A single arginine stands among the acidic side chains of the site we are going to look at. It belongs to a DUF2529 domain-containing protein from Bacillaceae, and it sits on a helix, close to a hydrophobic patch on a second helix. Our binder is a nanobody. All structures and outcomes here are computed predictions, not measurements.

Here is the target: MLKIFLTQLTGVYKKIEQDEQDTIEDAARLLAQALAAKGQVYIHGFKEMEGIVAQAINGPEPLKGMKKLYSGQYMVQAEQRDRAIIFARSATEKEAVALAESLRGQHVPFVAVSQGVTAEEEGKPNLAEIADVHIDIKATRGLVPNEDGTRSGLPTLAAALFAYQGIILAVDEILREYEEE

And here is the starting nanobody: QVQLVESGGALVQPGGSLRLSCAASGFTVRKYDMRWYRQAPGKEREWVAAINWFFGRTTYEDSVKGRFTISRDDARNTVYLQMNSLKPEDTAVYYCAATGFLLLGSRVRLSDVLHWGQGTQVTVSS

Predicted starting complex, target first:
């Protein structure tokens, strides 16, 4: 079981690395715009993606200027120099799309990280169309097949954490180069 | 003083190859997105290729994809454009350009270019 999961998860990470390098760099540049201007990066995650927020805010390597998008049930009032990053399982998740539309209406540039838009989701309001940068986590189903034809080990949070870490490493490098100038 | 100097432009026959060089002084090419543009007579300057600062990712305009290769040599502070299978429609003045590494590559406008080279003429004619 664990060897199957490891092999499949490694495949998901390689697909993100191969296909999403450009969007990870663009995401990092967008977020670095805020931090270089002494603004904030606001972060939010839906459902299991709340784990990304915990890593970002309470983890061992917090990024200076990253803050939660919500204080209780109220969304923070972002300034023109601020940016946001949001995490959702699917690109059409109703609450995530509603937040994305709100950020767009407030002219807050933002990154969205989620599953890519499926063929069934085309034409629906989705994060890939609304966000300034969208990163596809390349994970749509459980990685381990069960005997009864169901699947287990949905890797959405693990894949999103990989993308998050790639973004933060790039942000860190960008800010080091910016400050040395 | 920042300077970009292109070289290697020439007259070549269709199907030929050229390698353009862009030597930079006054700044480090490794710390910028480096781009090639071209301008045909009577037309607007158009993007051809880019090499991104952080990952070194290369991107190309559709009509040159597979024929042109952008690269950089950090030790020589130089950017290259290898042009193969040249066509008459590739005839243009080719310009090297530097843009800031905070700009999203898909949103770069001509006015966002920080430094331009003087250009080098490429002519593809039988």
């Amino acid at each position: 079981m664990l060897k199957i999961f490891l092999t499949q998860l490694t495949g998901v990470y390689k697909k993100i690395e191969q296909d999403e390098q450009d969007t990870i760099e663009d995401a990092a540049r967008l977020l670095a715009q805020a931090l270089a201007a002494k603004g904030q990066v606001y972060i939010h995650g839906f459902k299991e993606m709340e784990g990304i927020v915990a890593q970002a805010i309470n983890g061992p390597e917090p990024l200076k200027g990253m803050k939660k998008l919500y204080s209780g049930q109220y969304m923070v009032q972002a300034e023109q120099r601020d940016r946001a990053i949001i995490f959702a399982r699917s690109a059409t998740e109703k609450e995530a799309v509603a937040l994305a539309e709100s950020l767009r209406g407030q002219h807050v540039p933002f990154v969205a990280v989620s599953q890519g838009v499926t063929a069934e989701e085309e034409g629906k309001p989705n994060l890939a169309e609304i966000a300034d940068v969208h990163i596809d986590i390349k994970a749509t189903r459980g990685l381990v097949p069960n005997e009864d034809g169901t699947r287990s080990g949905l890797p959405t949070l693990a894949a999103a954490l990989f993308a998050y870490q790639g973004i933060i490493l790039a942000v860190d490098e960008i800010l080091r180069e910016y400050e040395e100038e | 003083q920042v300077q970009l100097v292109e070289s290697g432009g020439a007259l070549v026959q269709p199907g030929g190859s050229l390698r353009l060089s862009c030597a930079a002084s006054g700044f480090t090419v490794r710390k910028y997105d480096m781009r090639w543009y071209r301008q045909a007579p009577g037309k607007e300057r158009e993007w051809v290729a880019a090499i991104n600062w952080f990952f070194g990712r290369t991107t190309y305009e559709d009509s040159v994809k597979g024929r042109f290769t952008i690269s950089r040599d950090d030790a020589r502070n130089t950017v290259y454009l290898q042009m193969n299978s040249l066509k008459p429609e590739d005839t243009a003045v080719y310009y090297c350009a530097a843009t800031g590494f905070l700009l999203l590559g898909s949103r770069v406008r001509l006015s966002d270019v920080l430094h331009w080279g003087q250009g080098t003429q490429v002519t593809v004619s039988s």

With each chain numbered sequentially, that arginine is the target's R29. At the start it forms a salt bridge with the binder's D33 and hydrogen bonds with the backbone of CDR3, the third binding loop. We compare each mutant with the baseline, meaning the best design up to that point.

## Mutant 1: position 105

We begin in CDR3 with G105->P, where the glycine only grazes the target's D26. The mutant ranks better and becomes the baseline.

Proline lies against the target's R29, and elsewhere the binder's F54 reaches the target's I174. The ring may help both by adding surface and by stiffening the loop.

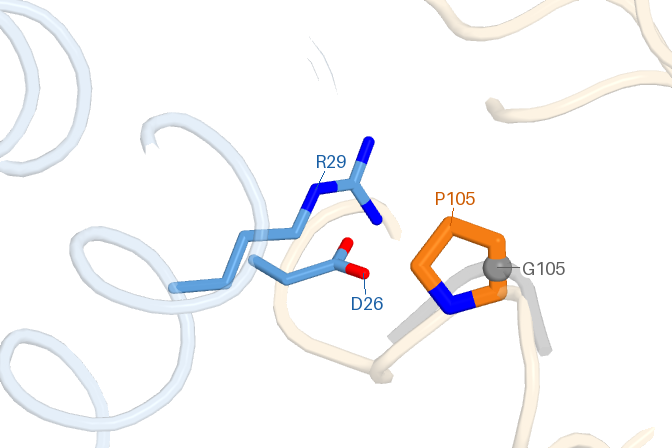
G105->P near the target's D26 and R29, with the old side chain in gray, the new one in orange and target residues in blue. Throughout, dashed lines are the polar contacts of just the one model drawn; only those that persist from model to model count as bonds in the text.

## Mutant 2: position 101

In the same loop, F101->P replaces a phenylalanine that rests on the target's I174 and Y178 and bonds to R29 through its backbone. This one outperforms the baseline in silico by a wide margin, and we keep it.

Proline retains the R29 bond and the Y178 contact but gives up I174, while the binder's L102 gains the target's A32. Loop shape probably matters more here than bulk.

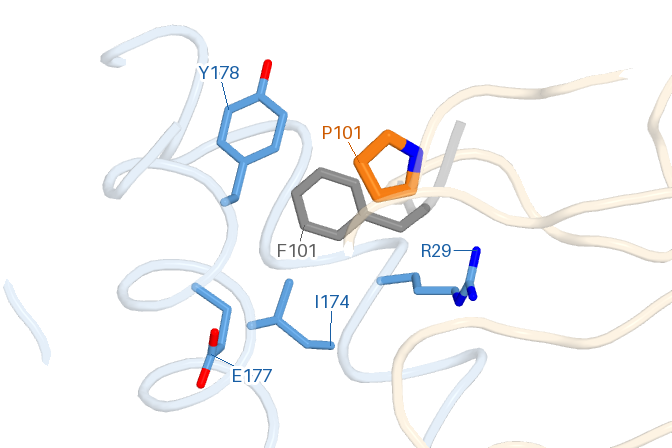
F101->P with the target's R29, I174 and Y178.

## Mutant 3: position 105

P105->W puts tryptophan where proline leans on the target's R29. The ranking is essentially unchanged, so proline stays.

Tryptophan touches the target's D22 and R29 and makes a backbone hydrogen bond to D26. However, the binder's K31 loses its salt bridges to the target's E177 and E180, so gains and losses may cancel.

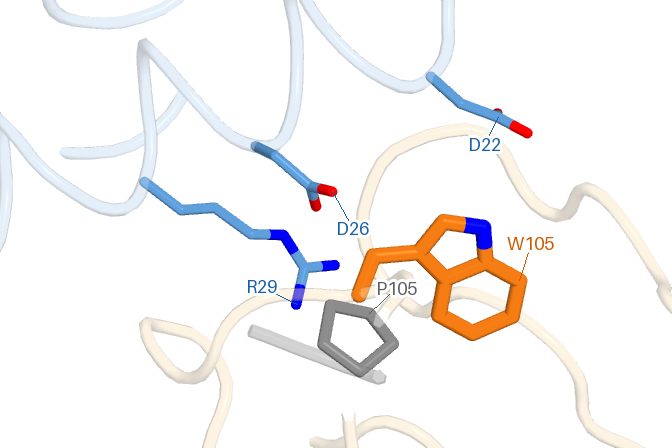
P105->W beside the target's D22, D26 and R29.

## Mutant 4: position 102

Next is L102->Y. This CDR3 leucine nestles among the target's A32, Q33 and Y178, with its backbone bonded to Q33. The mutant ranks far worse.

Tyrosine keeps that bond and extends to the target's A36 and I174, though it no longer presses against Q33. The contacts hardly explain so large a drop, but the ring may fit this space poorly.

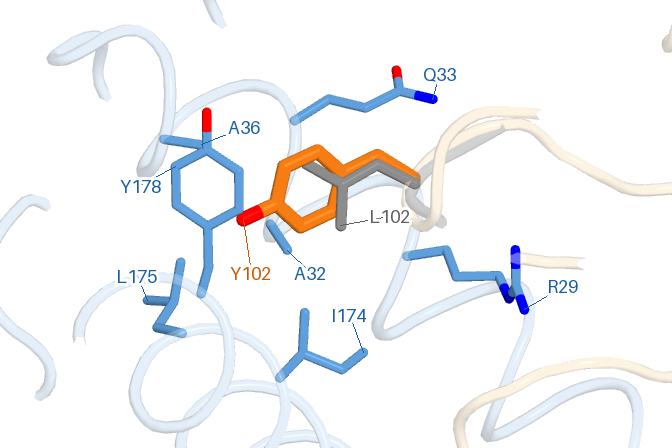
L102->Y among the target's A32, Q33, A36, I174 and Y178.

## Mutant 5: positions 31 and 101

Now take a pair, K31->R/P101->F. In CDR1, the lysine forms salt bridges with the target's E177 and E180, bonds to the E177 backbone and touches E181. The proline meets the target's R29 and Y178. Together, the swaps underperform badly in silico.

Arginine keeps the salt bridges but loses the backbone bond, and phenylalanine regains the target's I174. Undoing mutant 2 could account for the drop, so we learn little about arginine itself.

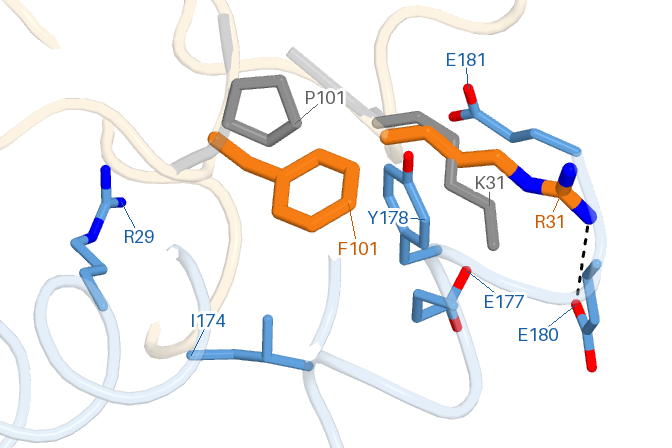
K31->R/P101->F with the target's R29, I174, E177, Y178, E180 and E181.

## Mutant 6: position 52

Over in CDR2, N52->G removes an asparagine in faint contact with the target's E25 and R29. It ranks better, and glycine is carried forward.

Glycine merely brushes R29, but the binder's R57 now forms a salt bridge with the target's E25, despite also nearing the positive R29. Removing the side chain plausibly gives its neighbors room to settle.

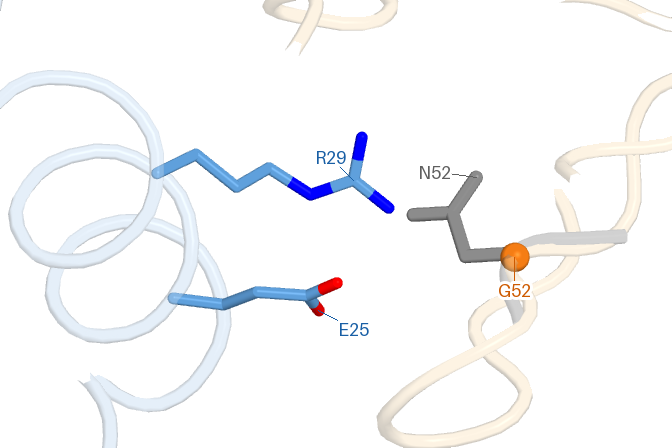
N52->G facing the target's E25 and R29.

## Mutant 7: positions 53 and 55

W53->A/F55->Y changes two CDR2 aromatics. The tryptophan covers the target's I174 and E177, and the phenylalanine lies along Q21 and E25. The pair outperforms the baseline in silico and takes its place.

Alanine makes almost no contact, while tyrosine touches the target's E25 and E173 and hydrogen bonds to the latter. Between them, the binder's F54 trades the target's E25, A170 and E173 for E177. The new bond or the repacking could be responsible, and we cannot credit either swap alone.

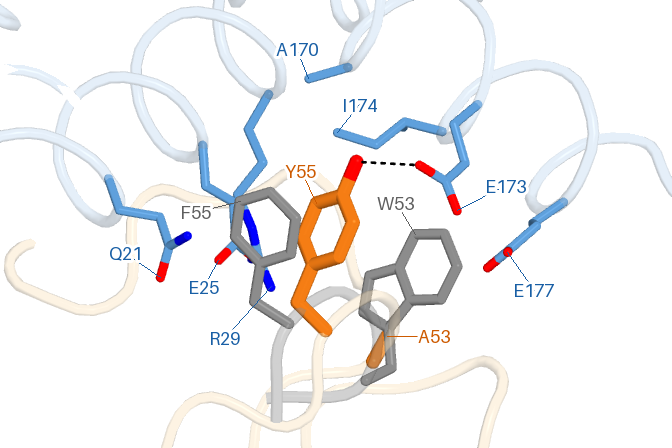
W53->A/F55->Y with the target's Q21, E25, E173, I174 and E177.

## Mutant 8: position 52

G52->A adds a methyl group where glycine just skims the target's R29. The result ranks far worse.

Alanine scarcely meets the target's E25 and R29, and the binder's F54 loses the target's I174. Since glycine beats both asparagine and alanine, the loop may need either the empty space or a backbone shape that glycine adopts easily.

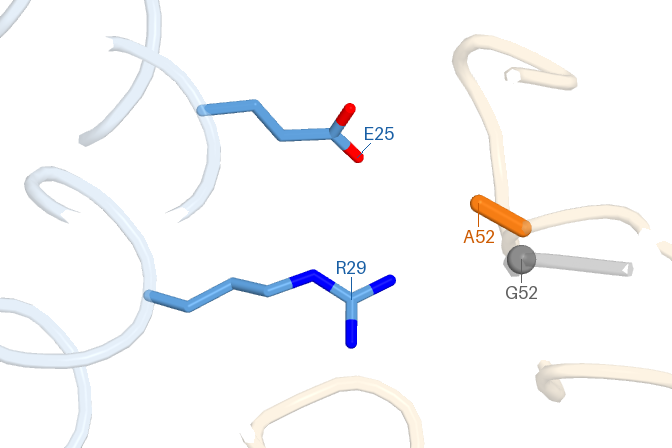
G52->A next to the target's E25 and R29.

## Mutant 9: positions 102 and 107

Back in CDR3, we have L102->S/R107->K. The leucine contacts the target's A32, Q33 and Y178, and the arginine lies against D132 in a salt bridge. This mutant ranks far below the baseline.

No reliable bound arrangement emerges, so we have no new contacts to read. Serine gives up hydrophobic surface, and lysine keeps the charge but changes its geometry. Either could contribute.

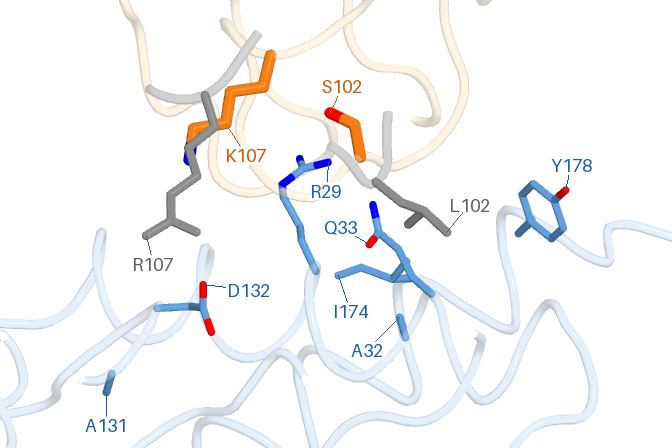
L102->S/R107->K with the target's A32, Q33, D132 and Y178.

## Mutant 10: position 105

With P105->Y, tyrosine replaces the proline resting on the target's R29. It underperforms in silico.

Tyrosine touches R29 too, so the contacts offer no explanation. Size alone is an unlikely cause, since tryptophan is tolerated on an earlier baseline. Perhaps tyrosine loses proline's rigidity without tryptophan's compensating contacts.

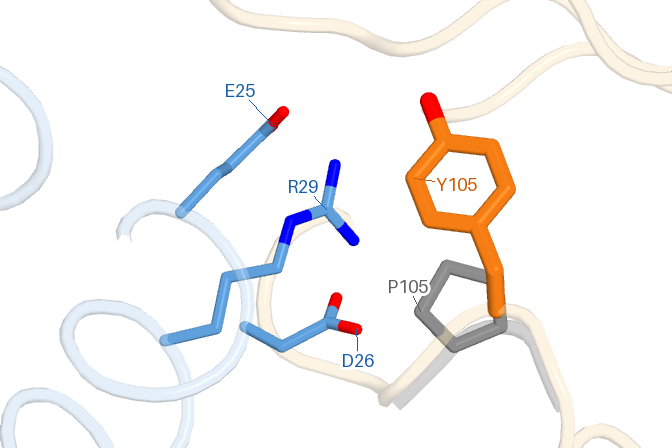
P105->Y near the target's E25, D26 and R29.

## Mutant 11: position 54

F54->S exchanges the CDR2 ring lying on the target's I174 and E177 for a small polar group. The two designs rank about level, and the baseline keeps phenylalanine.

Serine hydrogen bonds to E177, while the binder's Y55 takes over the contact with I174. These adjustments may make up for the missing ring.

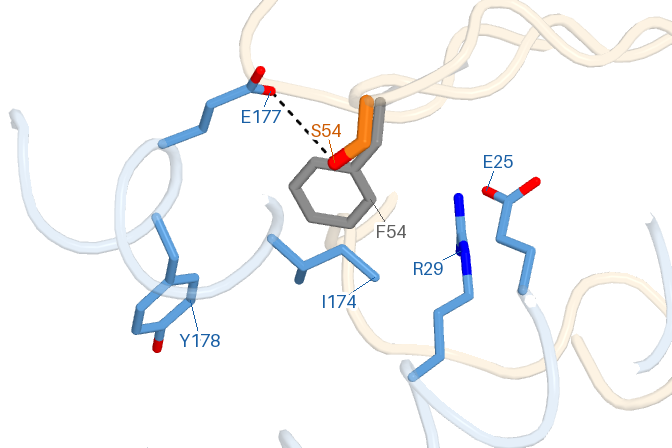
F54->S with the target's I174, E177 and Y178.

## Mutant 12: position 104

L104->G removes a CDR3 side chain seated against the target's D26, L30 and V133. In silico, the mutant underperforms heavily.

Its position on the target is uncertain. The leucine is probably a hydrophobic anchor, and glycine may also loosen the loop.

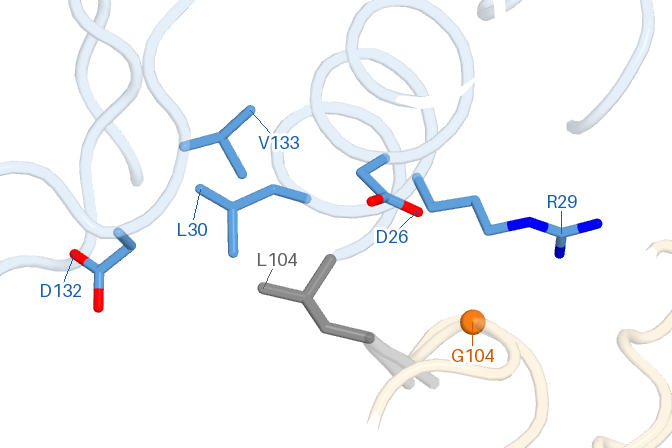
L104->G by the target's D26, L30 and V133.

## Mutant 13: position 103

Next door, L103->Y changes a residue that holds the target's R29 through a backbone hydrogen bond. This swap ranks worse.

The bond survives with tyrosine, leaving the drop unexplained by contacts. One possibility is that leucine better supports the loop's own shape.

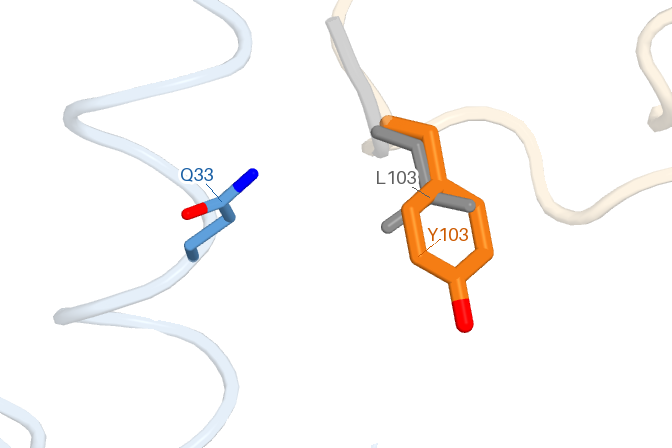
L103->Y alongside the target's Q33.

## Mutant 14: position 105

P105->D brings a negative charge to where proline touches the target's R29. The ranking is far worse.

The complex cannot be modelled with confidence. You might expect aspartate to pair with R29, but the target's D22, E25 and D26 are nearby. Repulsion, together with the loss of proline's rigidity, is a plausible cause.

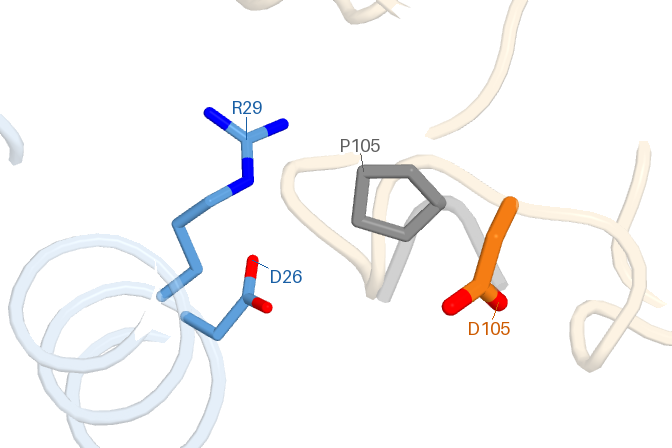
P105->D with the target's D26 and R29.

## Mutant 15: positions 57 and 104

R57->G/L104->R spans two loops. The CDR2 arginine forms salt bridges with the target's D22, E25 and D26 and bonds to the D22 backbone. The CDR3 leucine rests on the target's D26, L30 and V133. The combination ranks far behind the baseline.

We get no trustworthy picture of its interface. Losing the salt bridges could hurt, as could placing a charge against hydrophobic residues, and this pair cannot separate the two.

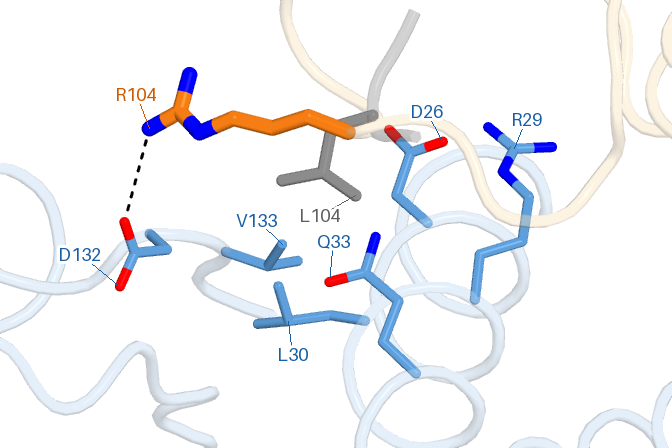
The L104->R swap with the target's D26, L30, D132 and V133.

## What the target asks for

The best design overall is mutant 7, which carries N52->G/W53->A/F55->Y/F101->P/G105->P. It ranks far better than the start, and its interface is predicted with confidence.

Here is its sequence: QVQLVESGGALVQPGGSLRLSCAASGFTVRKYDMRWYRQAPGKEREWVAAIGAFYGRTTYEDSVKGRFTISRDDARNTVYLQMNSLKPEDTAVYYCAATGPLLLPSRVRLSDVLHWGQGTQVTVSS

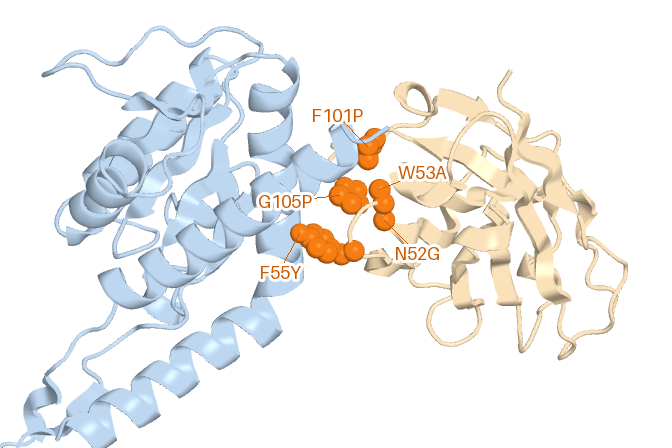
The whole final complex, with the target in pale blue, the binder in pale orange and the side chains that differ from the start as orange spheres.

The predictions favor a binder that meets the target's R29 with an aspartate at 33 and with the CDR3 backbone at 101 and 103. Prolines suit 101 and 105, probably by shaping that loop. Leucines are preferred at 102, against the target's A32 and Y178, and at 104, against its L30 and V133.

Around this center, the modelled binder answers the target's acids with positive charges and a hydrogen bond donor. Its R30, R57 and R107 pair with the target's E177, the cluster around D22, and D132 respectively, while its Y55 bonds to the target's E173. In CDR2, glycine is favored at 52, alanine serves at 53 alongside that tyrosine, and 54 accepts phenylalanine or serine.

The same predictions argue against a side chain at 52, phenylalanine at 101, tyrosine at 102, 103 or 105, aspartate at 105, and stripping the leucine from 104.